# A nanobody at the helical face of a UspA domain

A lone arginine stands out among the acidic, polar and hydrophobic side chains of one surface site on a UspA domain protein from Actinomycetota. That protein is the target here, and the binder is a nanobody of 112 residues.

Target sequence: MSIVLGYDESPGAQRALAQAVDIARLLGETLVVVYADEPPSRMGEEFTAHTEALAERGRHALSDATAIAQAAGVSVKVELVSERPAQALLDVADRCDARLIVVGTYGESPLRSAILGSTPHKLLHWSSRPVLCVPPPAQEPG

Starting nanobody: EVQLVESGGGLVQAGGSLRLSCVASGITVRYSMLAWYRQPPGNERDWVATIIDRYKYYADSVKGRFTVSRDNAKNTLYLQMNSLEPEDTATYYCWDFGNRIWGQGTLVTVSS

Here is the predicted structure of the unmutated complex.
């Protein structure tokens, strides 16, 4: 079985990465890191430029996550998916028979950390697997 | 404007110690995912250590010898380097994953 993580560069997702690595280490399971973003609906140069920029950001983010997982002694696989994040996570979780899907709760302002973002909200309604939502860092004065 | 400024590099004998500093502006070090990288002469940048929240991660080559930490009051990231080896000779950079910004680097030379 595997631990599936939805990852991007947001503070919440960064904390989710650390938590998912720790869980995968404790259980001796493979971590599958998924970077997903929906492509624009239109084709052409704008679509191509967006797709290339997404691939570059995704490769860097997944490389960073891989280094961290490997340093913790965790077996890691990465997936860059041009798809809606919730759907990408569900599909990957089904393919690898995931024990758990890990996500950040919200990618926006920490002042809204109590409000679920669209990805964890959709996973709670659609997933047949446990979902761990990791909150963003606590806010403190500088 | 996000800026990272490294300091503390220099020449040190093998077996010695150094502490590198990375002073940040435009971000809050306490809440940031930050790393140290190094670039040996004529080579690509290699990952050294990452700090996020309470978690610290290290490359195998430095595990047990290097410690990453931070001082929130000074908004500064540190790398404590002990038991230095000639293979640790490199320019050391701090990195902010959130904004994808490098510092200018600080040179560490370890002589045998």
């Amino acid at each position: 079985m595997s631990i599936v993580l939805g990852y991007d560069e947001s503070p919440g997702a960064q904390r989710a990465l650390a938590q998912a690595v720790d869980i995968a280490r404790l259980l001796g399971e493979t971590l599958v890191v998924v970077y997903a973003d929906e492509p624009p609906s239109r084709m052409g140069e704008e679509f191509t430029a967006h797709t290339e920029a997404l691939a570059e950001r995704g490769r860097h983010a997944l490389s960073d996550a891989t280094a961290i997982a490997q340093a913790a002694g965790v077996s890691v696989k990465v997936e860059l998916v041009s798809e809606r994040p919730a759907q990408a996570l569900l599909d990957v979780a089904d393919r690898c028979d995931a024990r758990l899907i890990v996500v950040g709760t919200y990618g926006e302002s920490p002042l809204r950390s109590a409000i679920l973002g669209s990805t964890p909200h959709k996973l709670l309604h659609w997933s047949s697997r446990p979902v761990l939502c990791v909150p963003p860092p606590a806010q403190e004065p500088g | 404007e996000v800026q990272l400024v490294e300091s503390g590099g220099g020449l040190v004998q093998a077996g010695g110690s150094l502490r590198l500093s990375c002073v940040a502006s435009g971000i809050t070090v306490r809440y940031s995912m930050l790393a140290w990288y190094r670039q040996p002469p004529g080579n690509e940048r290699d990952w050294v250590a990452t700090i996020i929240d309470r978690y610290k991660y290290y490359a195998d080559s430095v595990k047990g010898r290097f410690t990453v930490s931070r001082d929130n009051a000074k908004n500064t990231l540190y790398l404590q380097m002990n038991s230095l080896e000639p293979e640790d000779t490199a320019t050391y950079y701090c990195w902010d994953f959130g904004n994808r910004i490098w510092g200018q680097g600080t040179l560490v030379t370890v002589s045998s």

Numbering runs sequentially along each chain and follows no antibody scheme. All structures and binding effects described here come from computation, not experiment.

At the start, the arginine, target R15, forms a salt bridge with binder D53. The binder's M33, W47, T50, I52, Y55 and Y57 cover a helical surface made of target Q14, A18, D22, I68, A71 and A72. CDR3 meets target H60 and D64, while CDR1 reaches the target's C-terminal loop. Each mutant is made from, and compared with, the best design so far, called the incumbent.

## R100->L

Binder R100, in CDR3, lies against target H60 and hydrogen-bonds to it. Leucine is predicted to weaken binding, and the starting design stays. The mutant has no reliable placement on the target, but a shorter, nonpolar side chain cannot supply that hydrogen bond, which may account for the loss.

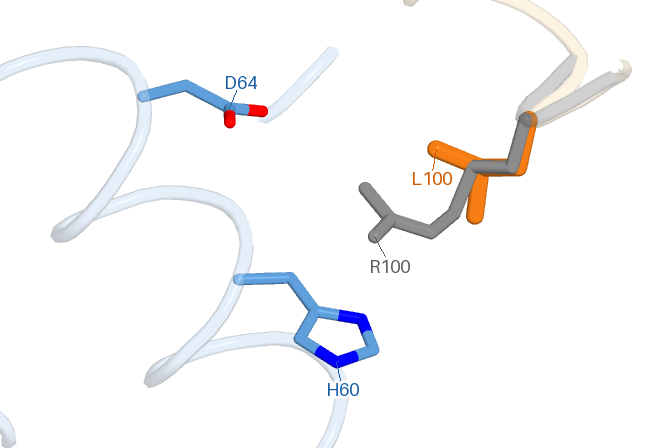
R100->L laid onto the incumbent's pose, with the old side chain gray, the new one orange, and target H60 and D64 blue. The close-ups each come from a single predicted structure, whose polar contacts are dashed; the discussion ignores those that don't recur across predictions.

## Y57->F

Binder Y57, in CDR2, rests on target I68 and A72. Phenylalanine is expected to reduce affinity and is not kept. Its bound arrangement is uncertain. Only the hydroxyl is removed, so that group's reach or polarity may matter, although the tyrosine shows no hydrogen bond to the target that would explain the result.

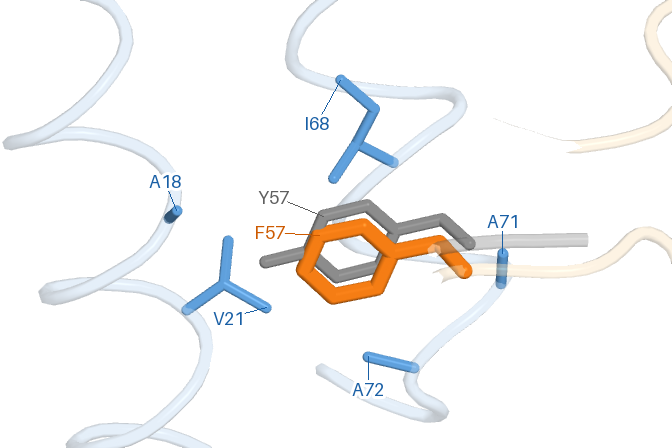
Y57->F beside target A18, V21, I68, A71 and A72.

## G98->S

Binder G98, in CDR3, only grazes target E9 and Q14. Serine is predicted to strengthen binding, and this mutant becomes the incumbent. S98 hydrogen-bonds to the backbone of E9 and to Q14. A small polar side chain seems well suited to bridging the gap that glycine leaves beside these groups.

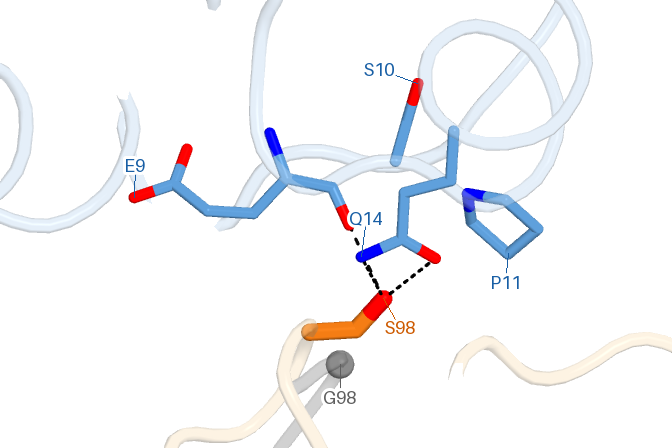
G98->S beside target E9, S10, P11 and Q14.

## I52->T + S98->L

Binder I52, in CDR2, sits against target Q14 and R15, while binder S98 bonds to target E9 and Q14. The double mutant is far less likely to bind, by the model, and is discarded. No dependable complex emerges. Leucine trades a hydroxyl for bulk and threonine offers less nonpolar surface, so either could be responsible.

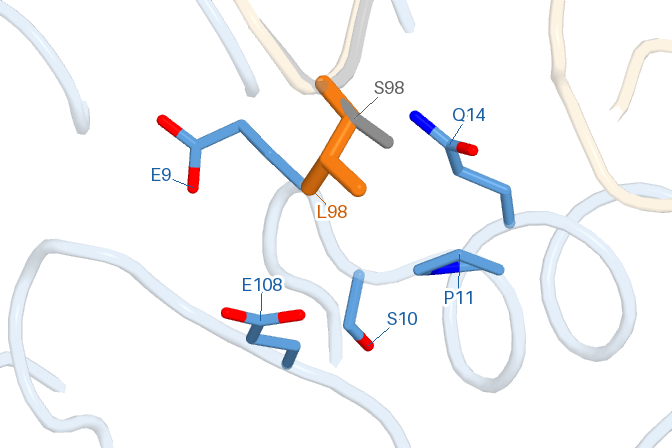
S98->L laid onto the incumbent's pose, near target E9, P11, Q14 and E108.

## Y57->W

Tryptophan replaces the binder tyrosine that covers target I68 and A72. Predicted affinity is essentially unchanged, so Y57 stays. The larger ring keeps those contacts and extends to target A18 and V21. Elsewhere, binder R100 loses its packing against target H60 and gains a salt bridge with target E9. The patch appears to have room for an indole, though gains and losses may cancel.

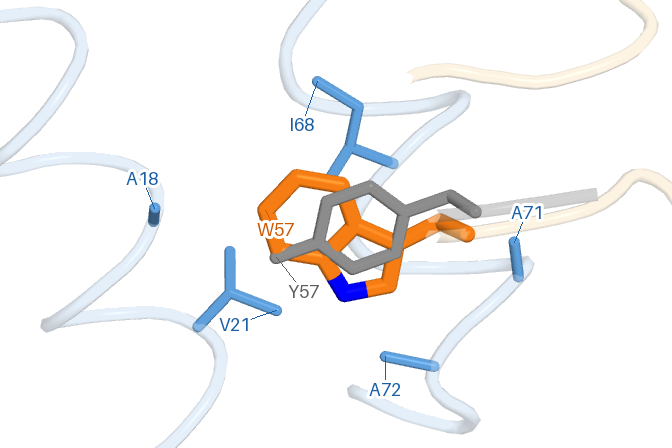
Y57->W among target A18, V21, I68, A71 and A72.

## D53->S

Binder D53, in CDR2, pairs its negative charge with target R15. Serine is predicted to weaken binding greatly, and the aspartate is retained. The mutant's contacts cannot be assigned with confidence. Serine is polar but short and neutral, so loss of the salt bridge is the likely cause.

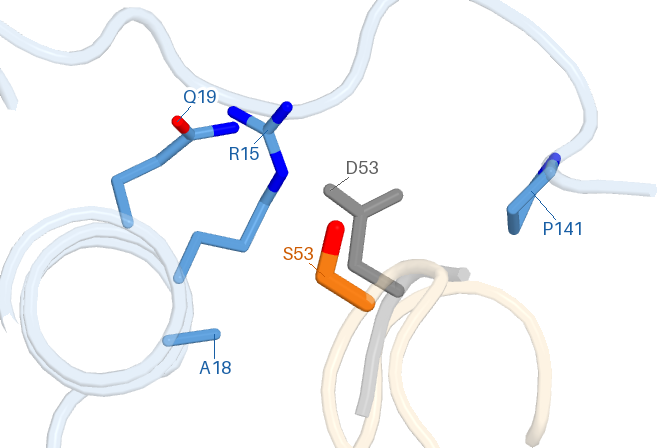
D53->S laid onto the incumbent's pose, near target R15, A18 and Q19.

## S98->P + R100->D

In the incumbent, S98 hydrogen-bonds to target E9 and Q14, and R100 leans on target H60 while forming a salt bridge with target D64. Together these mutations are expected to reduce affinity sharply, and neither is kept. The model finds no convincing fit. Proline may distort CDR3 and aspartate may repel D64, but the effects cannot be separated.

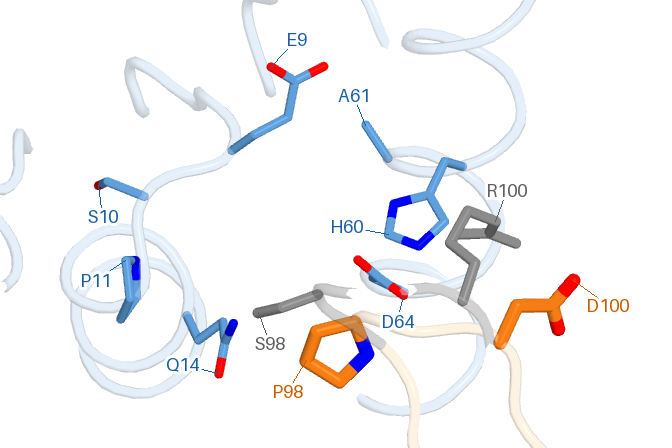
S98->P + R100->D with target E9, Q14, H60 and D64.

## Y55->F + Y57->V

These CDR2 tyrosines lie on the target's helices, Y55 against A18 and D22, and Y57 against I68 and A72. By the model, the mutant is much less likely to bind, so both tyrosines remain. Its position on the target is unresolved. Valine probably covers less of the hydrophobic patch, and the cost of removing the Y55 hydroxyl alone is unknown.

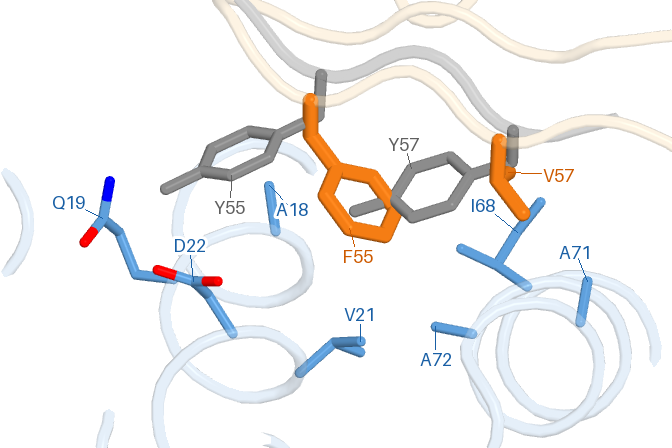
Y55->F + Y57->V with target A18, D22, I68 and A72.

## Y58->M

Binder Y58, in CDR2, makes only glancing contact with target A71. Methionine leaves predicted binding about where it is, and the incumbent stands. M58 brushes A71 just as lightly, which suggests that this side chain contributes little to the interface.

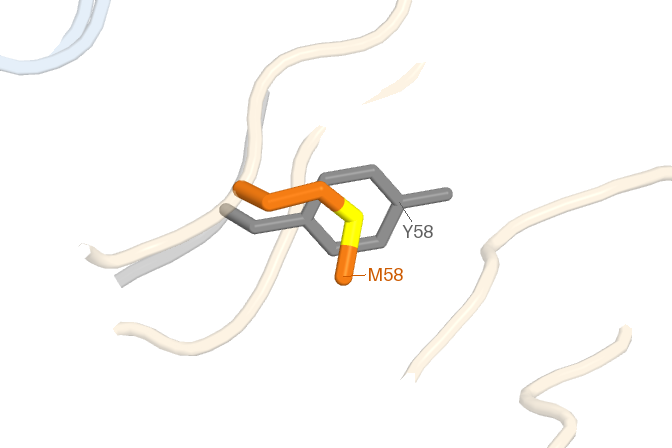
Y58->M, with no target residue close enough to be drawn.

## Y55->G

The ring of binder Y55 lies across target A18 and D22. Glycine is predicted to weaken binding severely and is rejected. No trustworthy bound structure results. Removing the side chain presumably uncovers the helix around the small A18, and it may also loosen CDR2.

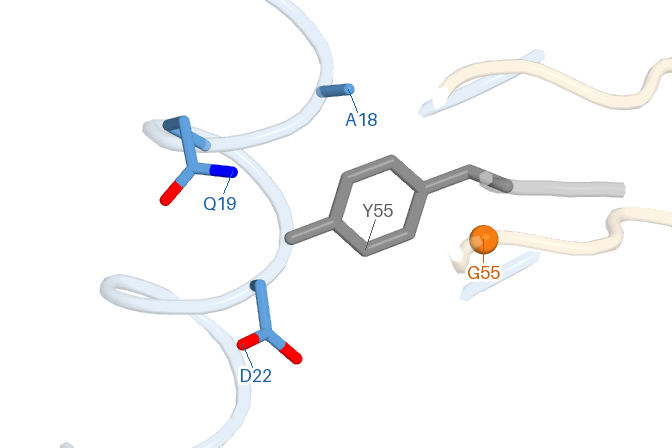
Y55->G beside target A18, Q19 and D22.

## R100->Y

Tyrosine takes the place of the binder arginine that contacts target H60 and pairs with target D64. It is expected to reduce affinity by a wide margin, so R100 stays. The new contacts are uncertain. A ring could in principle stack on histidine, but it offers no positive charge to D64, a plausible reason for the drop.

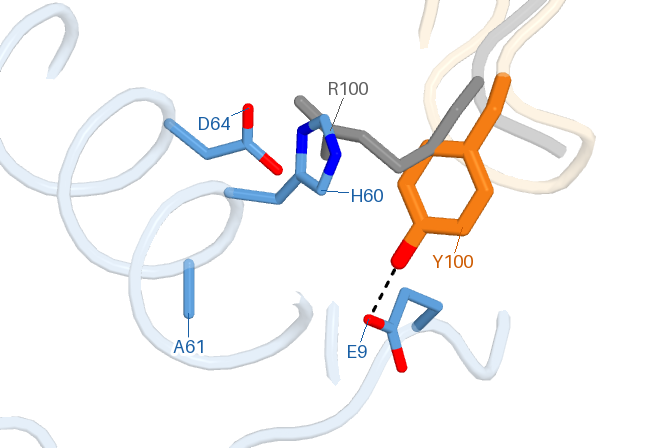
R100->Y with target E9, H60, A61 and D64.

## D53->R

This mutation reverses the charge of binder D53, the partner of target R15. The model makes the mutant far less likely to bind, and it is set aside. Although it cannot be placed reliably, two facing arginines would be expected to repel. Taken with the serine result, this points to a preference for an acidic residue here.

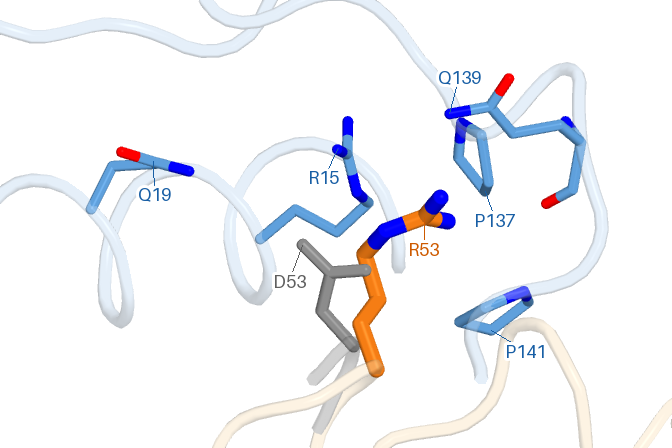
D53->R laid onto the incumbent's pose, near target R15, Q19, P137 and Q139.

## Y31->D + S98->G

Binder Y31, in CDR1, rests against target P137, and binder S98 bonds to target E9 and Q14. The pair of mutations is predicted to weaken binding and is not carried forward. The complex is poorly defined. Returning to glycine undoes an earlier gain and could explain the decline by itself, leaving the cost of losing the ring against proline unclear.

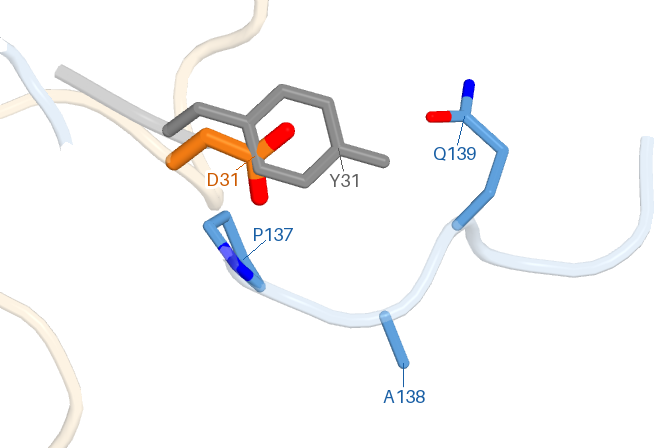
Y31->D beside target P137, A138 and Q139.

## R100->G

Glycine replaces binder R100, whose side chain spans target H60 and D64. This is expected to reduce affinity steeply, and the incumbent is unchanged. No clear binding geometry is found. Leucine, tyrosine and glycine differ widely in size yet all fall short, suggesting that the site favors arginine's combination of length and positive charge.

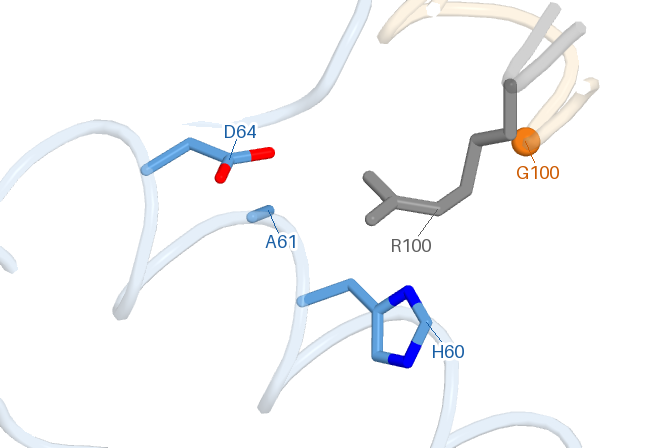
R100->G beside target H60, A61 and D64.

## S32->Y

Binder S32, in CDR1, has no consistent contact with the target. Tyrosine is expected to enhance affinity, and it joins S98 in a new incumbent. Y32 settles against target P11, and binder I52 gains a contact with target A18. Aromatic rings associate readily with proline, so the benefit probably comes from covering surface that serine cannot reach.

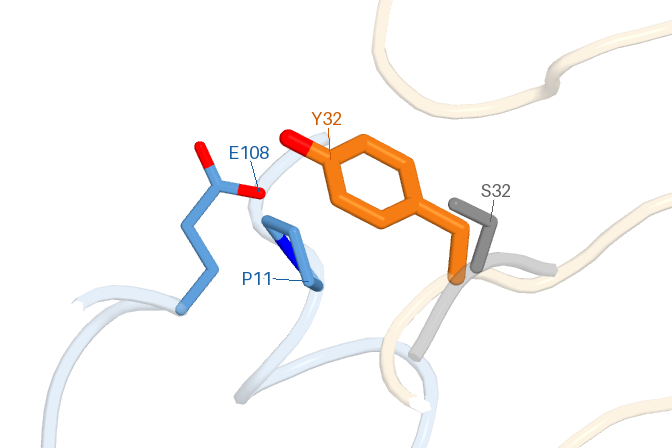
S32->Y beside target P11 and E108.

## Y57->V + S98->Q

Binder Y57 still covers target I68 and A72, while S98 in this incumbent hydrogen-bonds to the backbone of target E9. The mutations are predicted to weaken binding greatly, and both are dropped. The mutant takes up no well-supported position. Valine may be too small for its patch and glutamine too long for its gap, but neither is tested alone.

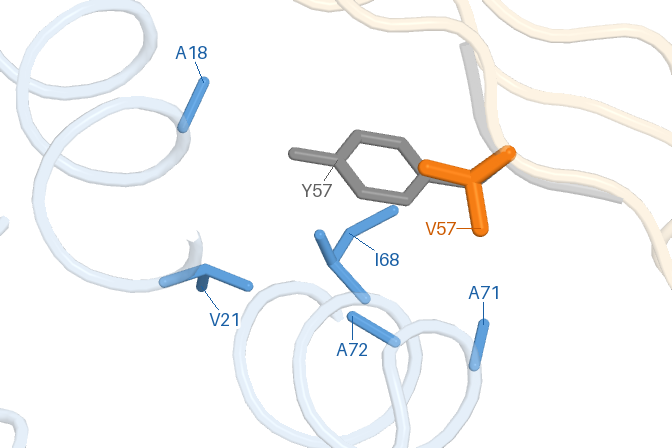
Y57->V laid onto the incumbent's pose, near target A18, I68 and A72.

## T28->D + I52->V

Binder T28, in CDR1, makes no lasting target contact, whereas binder I52 touches target Q14, R15 and A18. This mutant is more likely to bind, by the model, and both mutations pass into the incumbent. D28 also lacks a steady partner, and V52 retains only the contact with R15. The contacts do not explain the gain, and neither mutation can be credited separately.

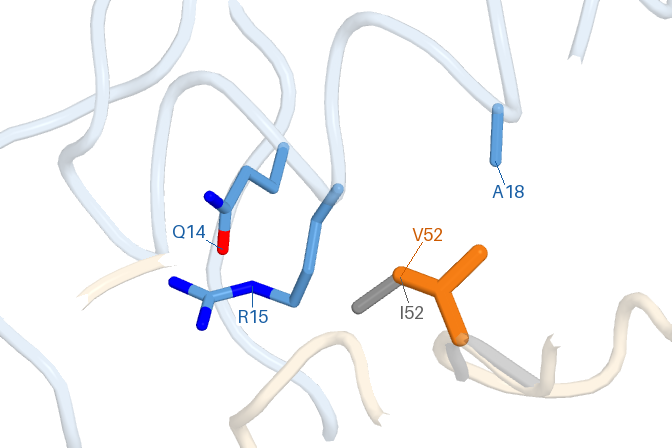
I52->V beside target Q14, R15 and A18.

## Y57->I + S98->A

Binder Y57 sits on target I68 and A72, and binder S98 now touches target P11 as well as bonding to the E9 backbone. The double mutation is expected to reduce affinity sharply and is not adopted. Its interface cannot be read with confidence. Isoleucine lacks the flat ring and alanine lacks the hydroxyl, and either loss or both could matter.

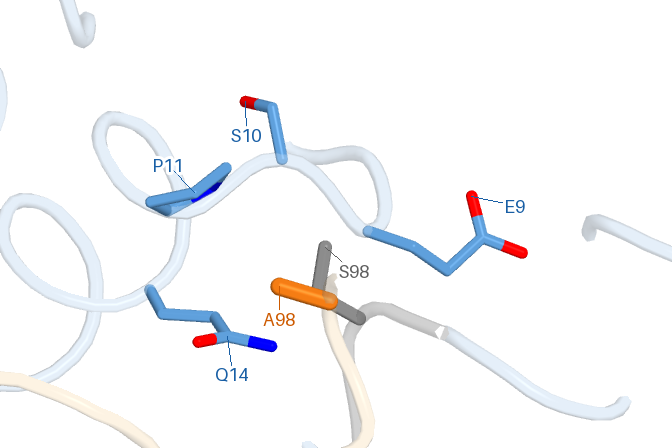
S98->A beside target E9, S10, P11 and Q14.

## The resulting design: T28->D + S32->Y + I52->V + G98->S

The last incumbent is the best design overall. It is predicted to bind far more strongly than the starting nanobody, although confidence in its modelled interface is only moderate.

Final nanobody: EVQLVESGGGLVQAGGSLRLSCVASGIDVRYYMLAWYRQPPGNERDWVATIVDRYKYYADSVKGRFTVSRDNAKNTLYLQMNSLEPEDTATYYCWDFSNRIWGQGTLVTVSS

CDR1 now engages the target's loops more broadly. Binder Y31 lies against target E108, P136 and P137, hydrogen-bonds to Q139, and bonds through its own backbone to R15. Binder Y32 covers target P11 and E108 and hydrogen-bonds to the latter. Binder R30, initially paired with target E140, instead bonds to the backbone of A138. The salt bridge between binder D53 and target R15 is no longer evident.

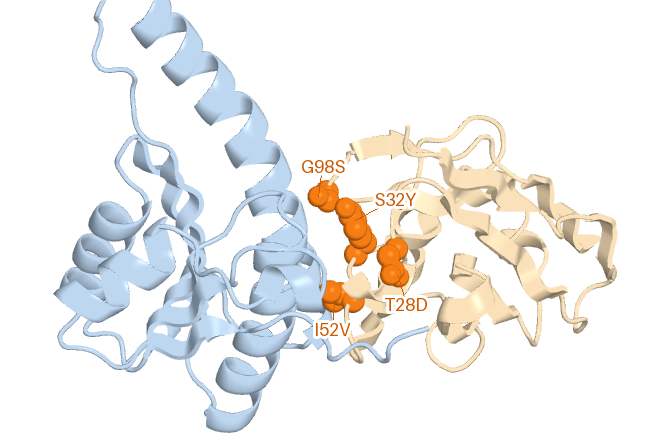
The whole final complex, with the target pale blue, the binder pale orange, and side chains that differ from the start as orange spheres.

## What this target wants from a binder

On the target's helices, the predictions favor large aromatic side chains: binder Y55 over target A18 and D22, and binder Y57 over target I68 and A72. Tryptophan serves about as well at position 57, while phenylalanine does less well. Binder M33, W47, T50 and F97 add packing, though none is varied.

Toward the target's loops, they favor serine over glycine at binder position 98, within bonding distance of the E9 backbone, and tyrosine over serine at position 32, against P11. Binder Y31 also contacts this region extensively. Among charged residues, they favor arginine at binder position 100, beside target H60 and D64, and aspartate at position 53, near target R15, although the latter is tested only in an earlier incumbent. Binder D28 and V52 are supported only as a pair, and position 58 tolerates methionine.

The predictions argue against removing the charge at binder position 53 or 100, reversing it at 53, or stripping the side chain from 55. Branched aliphatic residues at 57 and replacements for S98 are also best avoided, with the caution that most of that evidence comes from double mutants.